The target is phosphohistidine phosphatase SixA from Gammaproteobacteria.

Target sequence: MKSVLYLMRHATADVRNSQVDEADRCLNEKGRLQARRVAAFMQKQGLIPDRIFCSPHTKAMQTAALVRKDLAVKVQVEEWPCLLPSVAATEAKTYLFSQLQNDEAVLLVGHEPELALLVNELLGLDKIFLELKKASLTCLELDLAATVPVRLAWSVPAKFM

Starting minibinder: SNLSQAELADIIRGIIQRHPDKFTLQEKHEILNGIQELGDEDNDGLTDEEIRERLAELLERARRIAS

Predicted complex (target, then binder):
Amino acid sequence: MKSVLYLMRHATADVRNSQVDEADRCLNEKGRLQARRVAAFMQKQGLIPDRIFCSPHTKAMQTAALVRKDLAVKVQVEEWPCLLPSVAATEAKTYLFSQLQNDEAVLLVGHEPELALLVNELLGLDKIFLELKKASLTCLELDLAATVPVRLAWSVPAKFM
Amino acid sequence: SNLSQAELADIIRGIIQRHPDKFTLQEKHEILNGIQELGDEDNDGLTDEEIRERLAELLERARRIAS
């Protein structure tokens, strides 16, 4: 099985002294611009996911929705509870592998440190390998028939897109 | 030539992408985390020119590894 996995940390949300539940925080103007920048980068580079999945948190859903819209991905964004904060990387990996299809590119929109831990789990590492900035995009290439079945291809912060 | 921050990062990404077997995991770690830290929009410690200079240093390192 060969697949491409894009990992995106949700874009910048409102920072407030308010009592808004963390799950309900929305993207701010900077975050919306970041998400559109990532989509433009993906479009320019030909990095078009077949499906997009996100954490159910509002900021992750909003990030994924902006990217989907600008890339004109026809399939609706699907929420994956395994991408929520505090969910173990092993659970996210198990669910991801149950959903991946051959020759598929997918985008996951999630949180730190959970995305970094998922990268570690997929690469078979014991320590956090990458520290991912908001709206950064990371690419893993999967080839389960290869000697090295998961390979980190690249990682780019939104500022350099 | 005067490459922008984004152009420098793009070239580094391309080198790693085209030469996957020439980079150890530790070398990828150092280069990719370096790029992530330089791209931190909350980092006010470096000027845009200093960021560009550091990206150029990472580019030279990537070229050396890939050569």

All structures and binding effects here are computed predictions; none are measured.

Q: Binder H29, on helix 2, rests against target F129 and hydrogen-bonds to its backbone. Assume H29S is introduced. Is binding predicted to drop?

A: No, it is predicted to stay about level, and the starting design remains the incumbent, or best so far. S29 only grazes target F129 and L130, suggesting that histidine's contacts bring little net benefit.

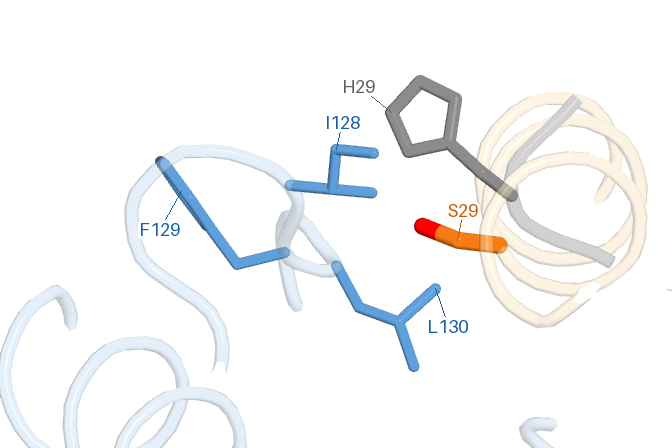
H29S beside target I128, F129 and L130, with the old side chain gray, the new orange and target residues blue. In every panel, a dashed line is a polar contact in that particular model; some don't hold up in repeat predictions, and the text doesn't count them.

Q: Binder L38, on helix 2, lies against target F160. What consequence does L38R have for predicted binding?

A: It becomes much weaker, so leucine stays. No reliable binding arrangement emerges, probably because a charge suits the aromatic F160 poorly.

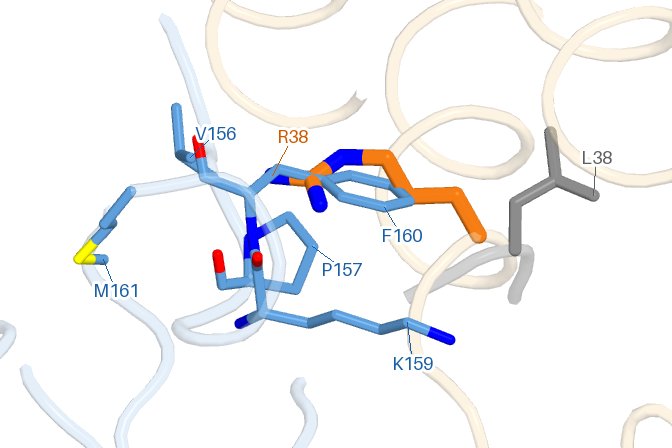
L38R overlaid on the incumbent's pose, near target P157, K159 and F160.

Q: Binder Q17, on helix 1, touches target W154. Binder N33, on helix 2, touches target L130 and hydrogen-bonds to the F129 and E131 backbone. A basic question, but what does Q17M+N33S do to predicted affinity?

A: It raises it, and both mutations enter the incumbent. M17 still meets target W154, while S33 only brushes F129 and L130. Methionine may suit the tryptophan ring better, but this step cannot apportion credit.

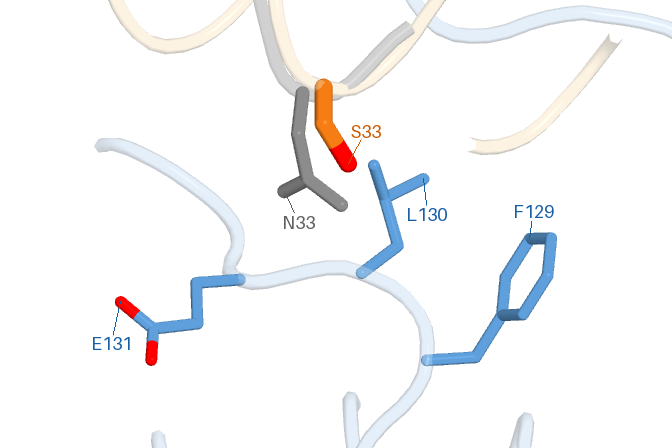
N33S beside target F129, L130 and E131.

Q: Binder I35, on helix 2, sits against target P157 and F160. Does I35V strengthen the binder's modelled hold?

A: No, predicted binding gets much weaker, and isoleucine stays. V35 has no lasting target contact, binder H29 loses its bond to target F129, and binder Q36 leaves target P157. Valine, one carbon smaller, probably underfills the site.

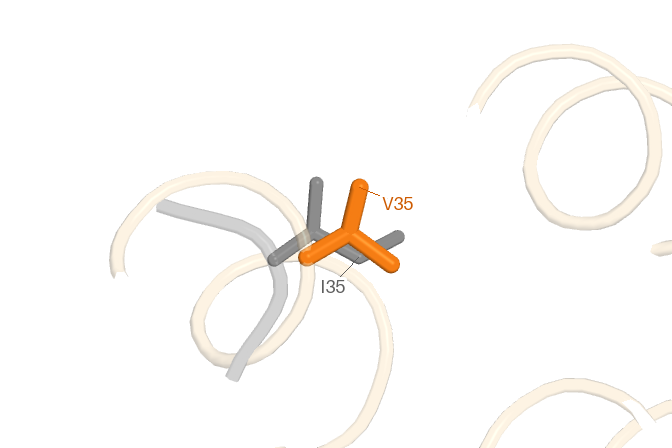
I35V, with the incumbent overlaid on the variant's pose.

Q: Binder E37, on helix 2, forms a salt bridge with target K133 near the like-charged E131. Assume E37D is introduced. Is binding predicted to drop?

A: Yes, sharply, so glutamate stays. The binder sits differently, with D37 pairing with target R9, R16 and K134. The shorter acid may be unable to support the original arrangement.

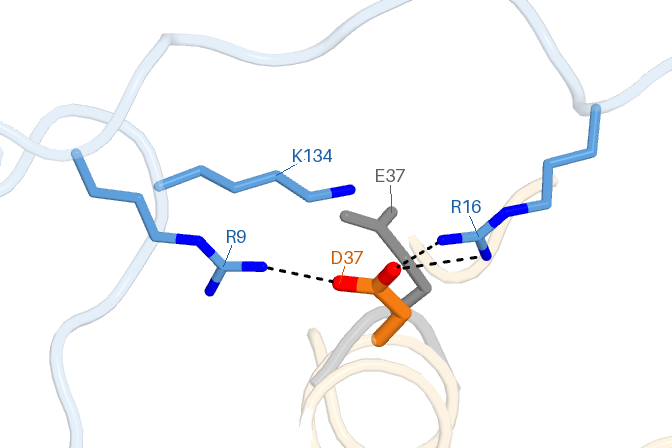
E37D near target R9, R16 and K134, with the incumbent overlaid on the variant's pose.

Q: Binder D40, in a loop, leans on target K133 and forms a salt bridge with it. What consequence does D40T have for predicted binding?

A: Essentially none, and the incumbent stands. The T40 backbone and binder N43 now hydrogen-bond to target K159, perhaps offsetting the lost bridge.

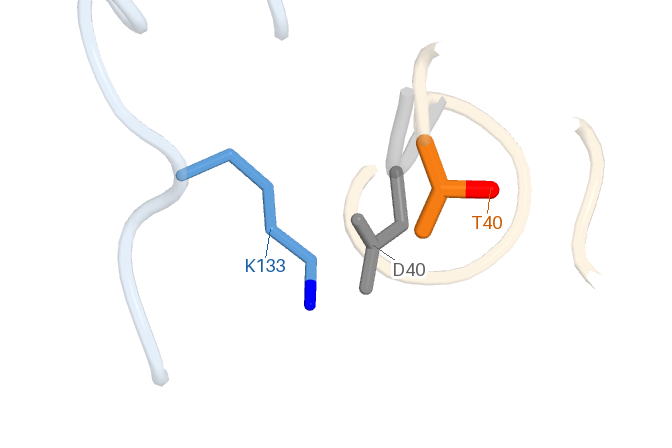
D40T beside target K133.

Q: Binder D10, on helix 1, scarcely reaches target Q45. Excuse the simple question, but what does D10T do to predicted affinity?

A: It greatly reduces it, so aspartate stays. The variant cannot be placed reliably, which so slight a contact does not explain.

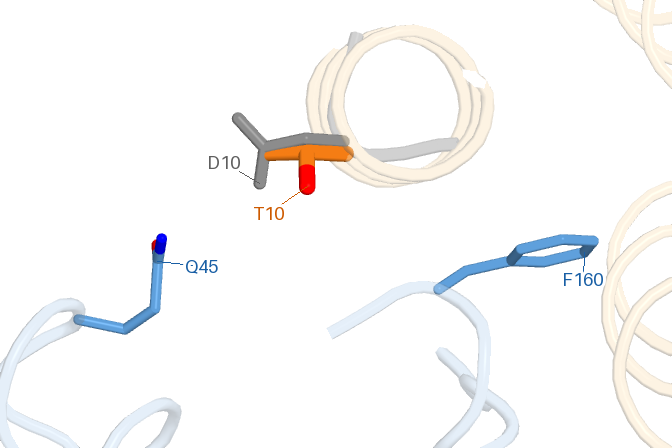
D10T overlaid on the incumbent's pose, near target Q45 and F160.

Q: Binder D40 pairs with target K133, and binder L55, on helix 3, touches target F160. Does D40S+L55Y strengthen the predicted hold?

A: No, it weakens greatly, and neither mutation is kept. No dependable complex emerges. Since position 40 tolerates threonine, crowding of target F160 by tyrosine is the likelier cause, though it is not tested alone.

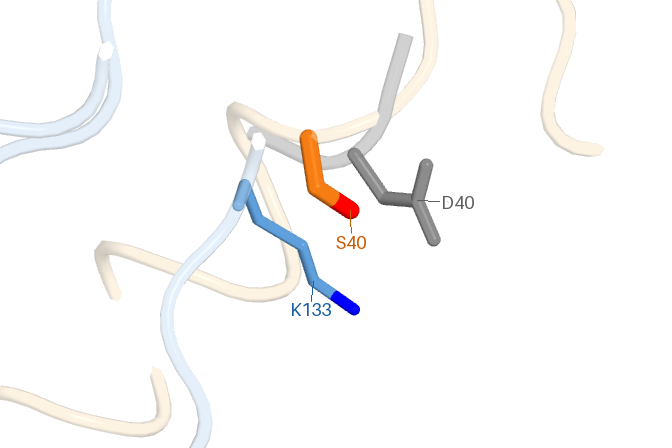
D40S overlaid on the incumbent's pose, near target K133.

Q: Binder H29 still touches target F129 and bonds to its backbone. Assume H29L is introduced. Is binding predicted to drop?

A: No, it is predicted to rise, and H29L joins the incumbent. L29 nestles among target L125, F129 and L152. Binder K28 gains contact with target L152 and binder Q36 bonds to target S136, while binder L25 leaves target L125. This nonpolar patch apparently rewards a fitting hydrocarbon more than a hydrogen bond.

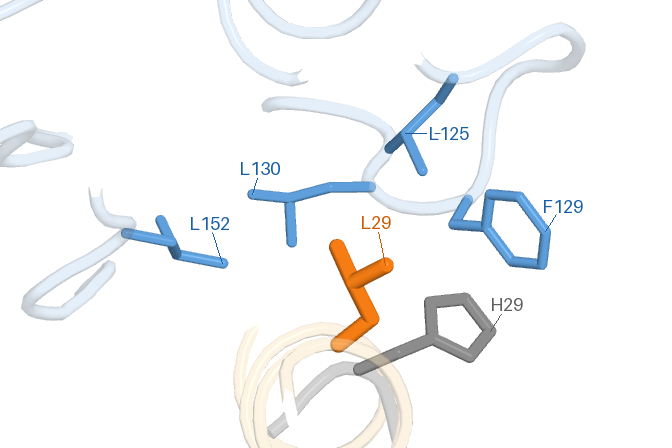
H29L among target L125, F129, L130 and L152.

Q: Binder R13, on helix 1, hydrogen-bonds to target Q45 and touches W154, while binder D40 pairs with target K133. What consequence does R13E+D40Q have for predicted binding?

A: It is roughly unchanged, and neither is kept. E13 bonds to the target's S155 backbone and touches V156, and Q40 hydrogen-bonds to target K133. Binder K28 loses its packing against target L152. Gains and losses may cancel.

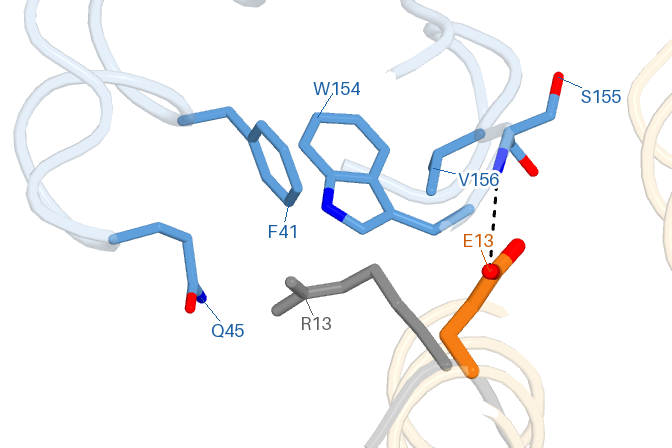
R13E near target F41, Q45, W154, S155 and V156.

Q: Binder A6, on helix 1, touches target F160. Binder Q36, on helix 2, contacts target L132 and P157 and hydrogen-bonds to S136, S155 and the K133 backbone. Simply put, what does A6F+Q36R do to predicted affinity?

A: It reduces it severely, and both are discarded. The binder finds no convincing placement. Arginine could disrupt glutamine's hydrogen bonds, or phenylalanine could crowd target F160; this step cannot distinguish them.

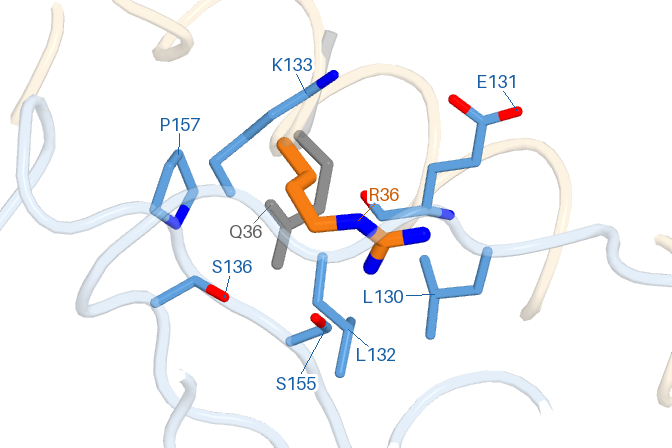
Q36R overlaid on the incumbent's pose, near target K133, S136 and S155.

Q: Binder L29 sits among target L125, F129 and L152. Does L29D strengthen the modelled grip?

A: No, predicted binding gets far weaker, so leucine stays. D29 holds no steady contact, and binder K28, S33 and Q36 lose interactions with target L152, F129 and L132, respectively. Neutral serine is tolerated in the first step, so the cost of burying a charge is the likely problem.

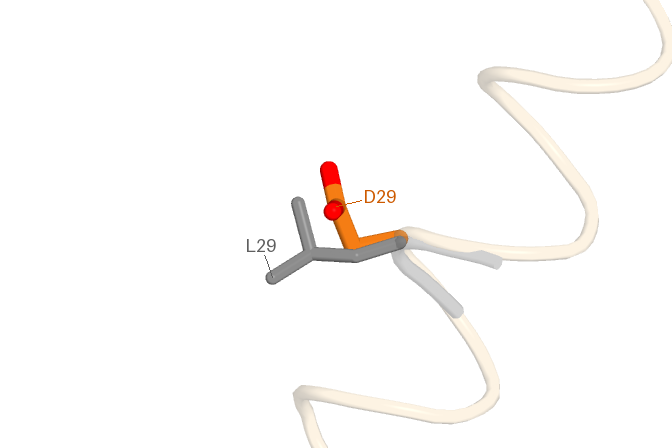
L29D, with the incumbent overlaid on the variant's pose.

Q: Binder A6 rests against target F160. Assume A6P is introduced. Is binding predicted to drop?

A: No, it is predicted to stay about level, and alanine remains. P6 keeps the contact, and binder E41 gains packing against target K30. Proline is probably tolerated because it falls near the start of the helix.

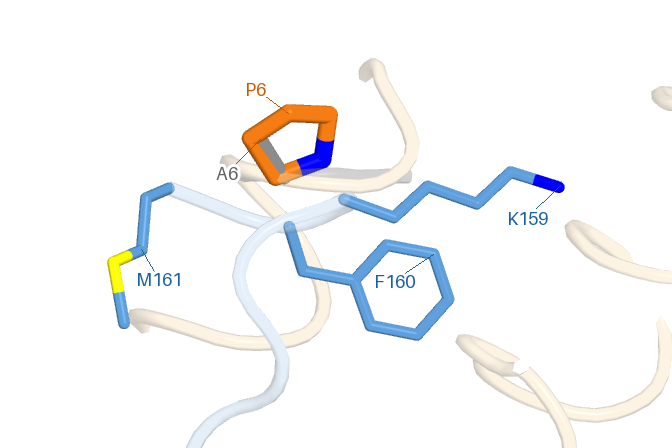
A6P beside target K159, F160 and M161.

Q: On helix 2, binder I35 contacts target P157 and F160, while binder G39 skims those two and K159. What consequence does I35Y+G39F have for predicted binding?

A: It becomes much weaker, and the incumbent stands. Y35 retains only target F160, and F39 meets target K133, P157 and K159. Binder S33 and Q36 lose their bonds to the target backbone, and Q36 also leaves target L132. Either ring might wedge the helix away.

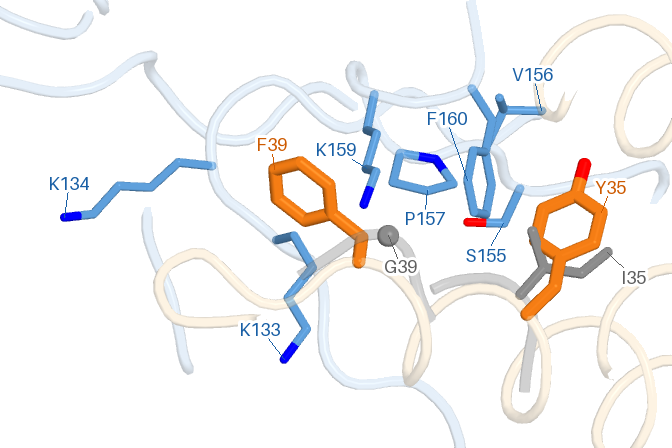
I35Y+G39F near target K133, P157, K159 and F160.

Q: Binder L38 adjoins target F160. Pardon the basic question, but what does L38E do to predicted affinity?

A: It reduces it steeply, so leucine stays. As with arginine, no trustworthy arrangement appears, suggesting that neither charge suits this nonpolar site.

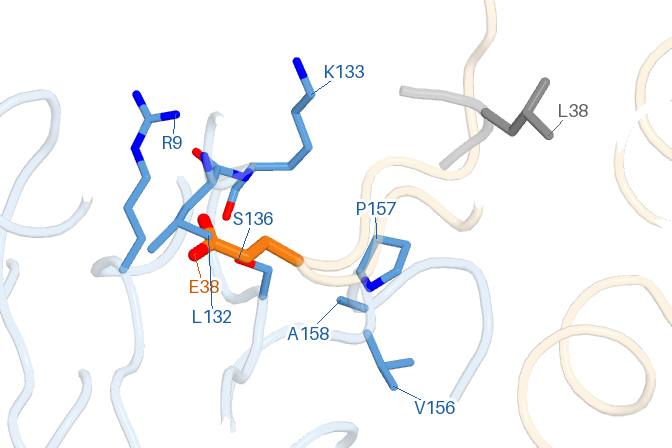
L38E overlaid on the incumbent's pose, with target K133, V156 and P157.

Q: Binder A9, on helix 1, and L38 both touch target F160. Does A9G+L38F strengthen the predicted hold?

A: No, it gets far weaker, and neither is kept. The binder's placement becomes uncertain. Glycine may loosen the helix, or phenylalanine may overfill the space around target F160.

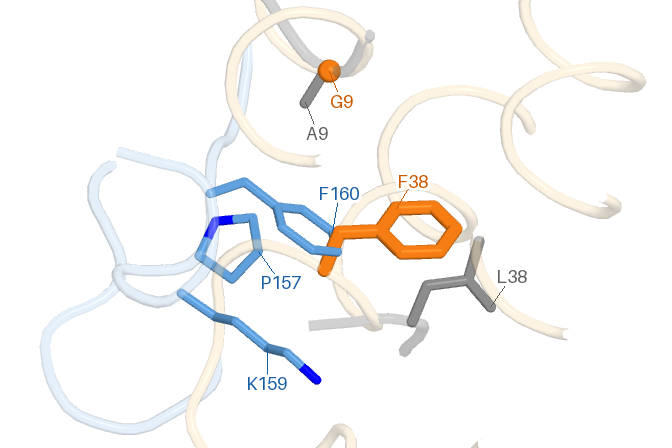
A9G+L38F overlaid on the incumbent's pose, near target P157, K159 and F160.

Q: Binder L29 contacts target L125, F129 and L152. Binder L32, a helical turn along, covers target L152, W154 and S155. Assume L29W+L32T is introduced. Is binding predicted to drop?

A: Yes, greatly, so the pair is discarded. W29 shifts to target I128, F129 and L130, and T32 keeps only target S155. Binder L25 and K28 also lose packing against target L152. Uncovering that leucine may be costly, though neither mutation is isolated.

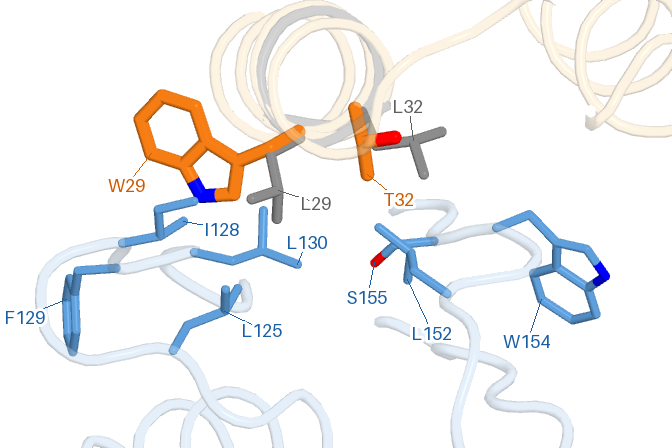
L29W+L32T near target I128, F129, L130, L152 and S155.

Q: Binder L32 lies over the target strand bearing L152, W154 and S155. What consequence does L32F have for predicted binding?

A: It becomes stronger, and L32F joins the incumbent. F32 covers target A153, W154 and S155. Binder L29 gains target L130 and binder E41 forms a salt bridge with target R37, although binder K28 loses packing against target L152. The broad ring probably fits the strand's surface better.

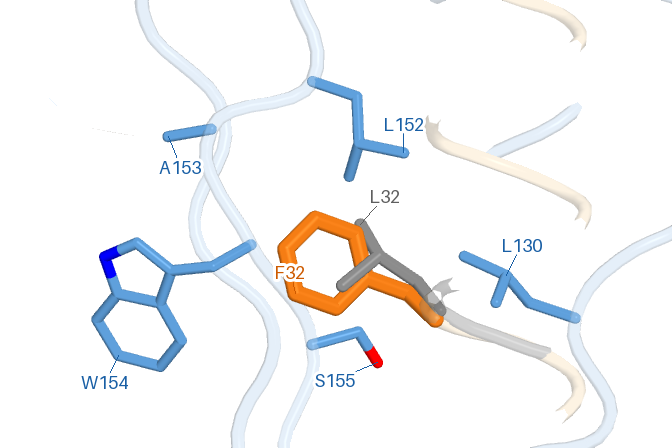
L32F beside target L130, L152, A153, W154 and S155.

The best design carries Q17M+H29L+L32F+N33S and is predicted to bind far better than the start, with a confidently modelled interface.

Final sequence: SNLSQAELADIIRGIIMRHPDKFTLQEKLEIFSGIQELGDEDNDGLTDEEIRERLAELLERARRIAS

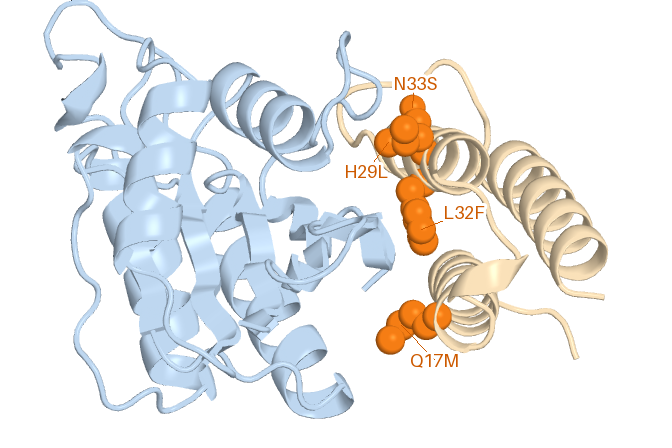
The final complex, with the target pale blue, the binder pale orange and the mutated side chains as orange spheres.

The predictions favor a binder whose helix 2 presents closely fitted nonpolar side chains: leucine at 29 for the patch around target F129 and L152, phenylalanine at 32 for the target's A153 to S155 strand, and isoleucine at 35 and leucine at 38 for target F160. Binder A6, A9, I51 and L55 also surround that ring. Binder M17 and S33 are favored as a pair.

Among polar residues, the predictions support keeping binder Q36 with its hydrogen-bond network, E37 opposite target K133, and D10, whose role is unexplained. Binder positions 13 and 40 appear more forgiving.

They argue against an acid at binder position 29, either charge at 38, and shorter side chains at 35 or 37. Extra aromatic bulk around target P157 and F160 also fares poorly, although that evidence comes only from paired mutations.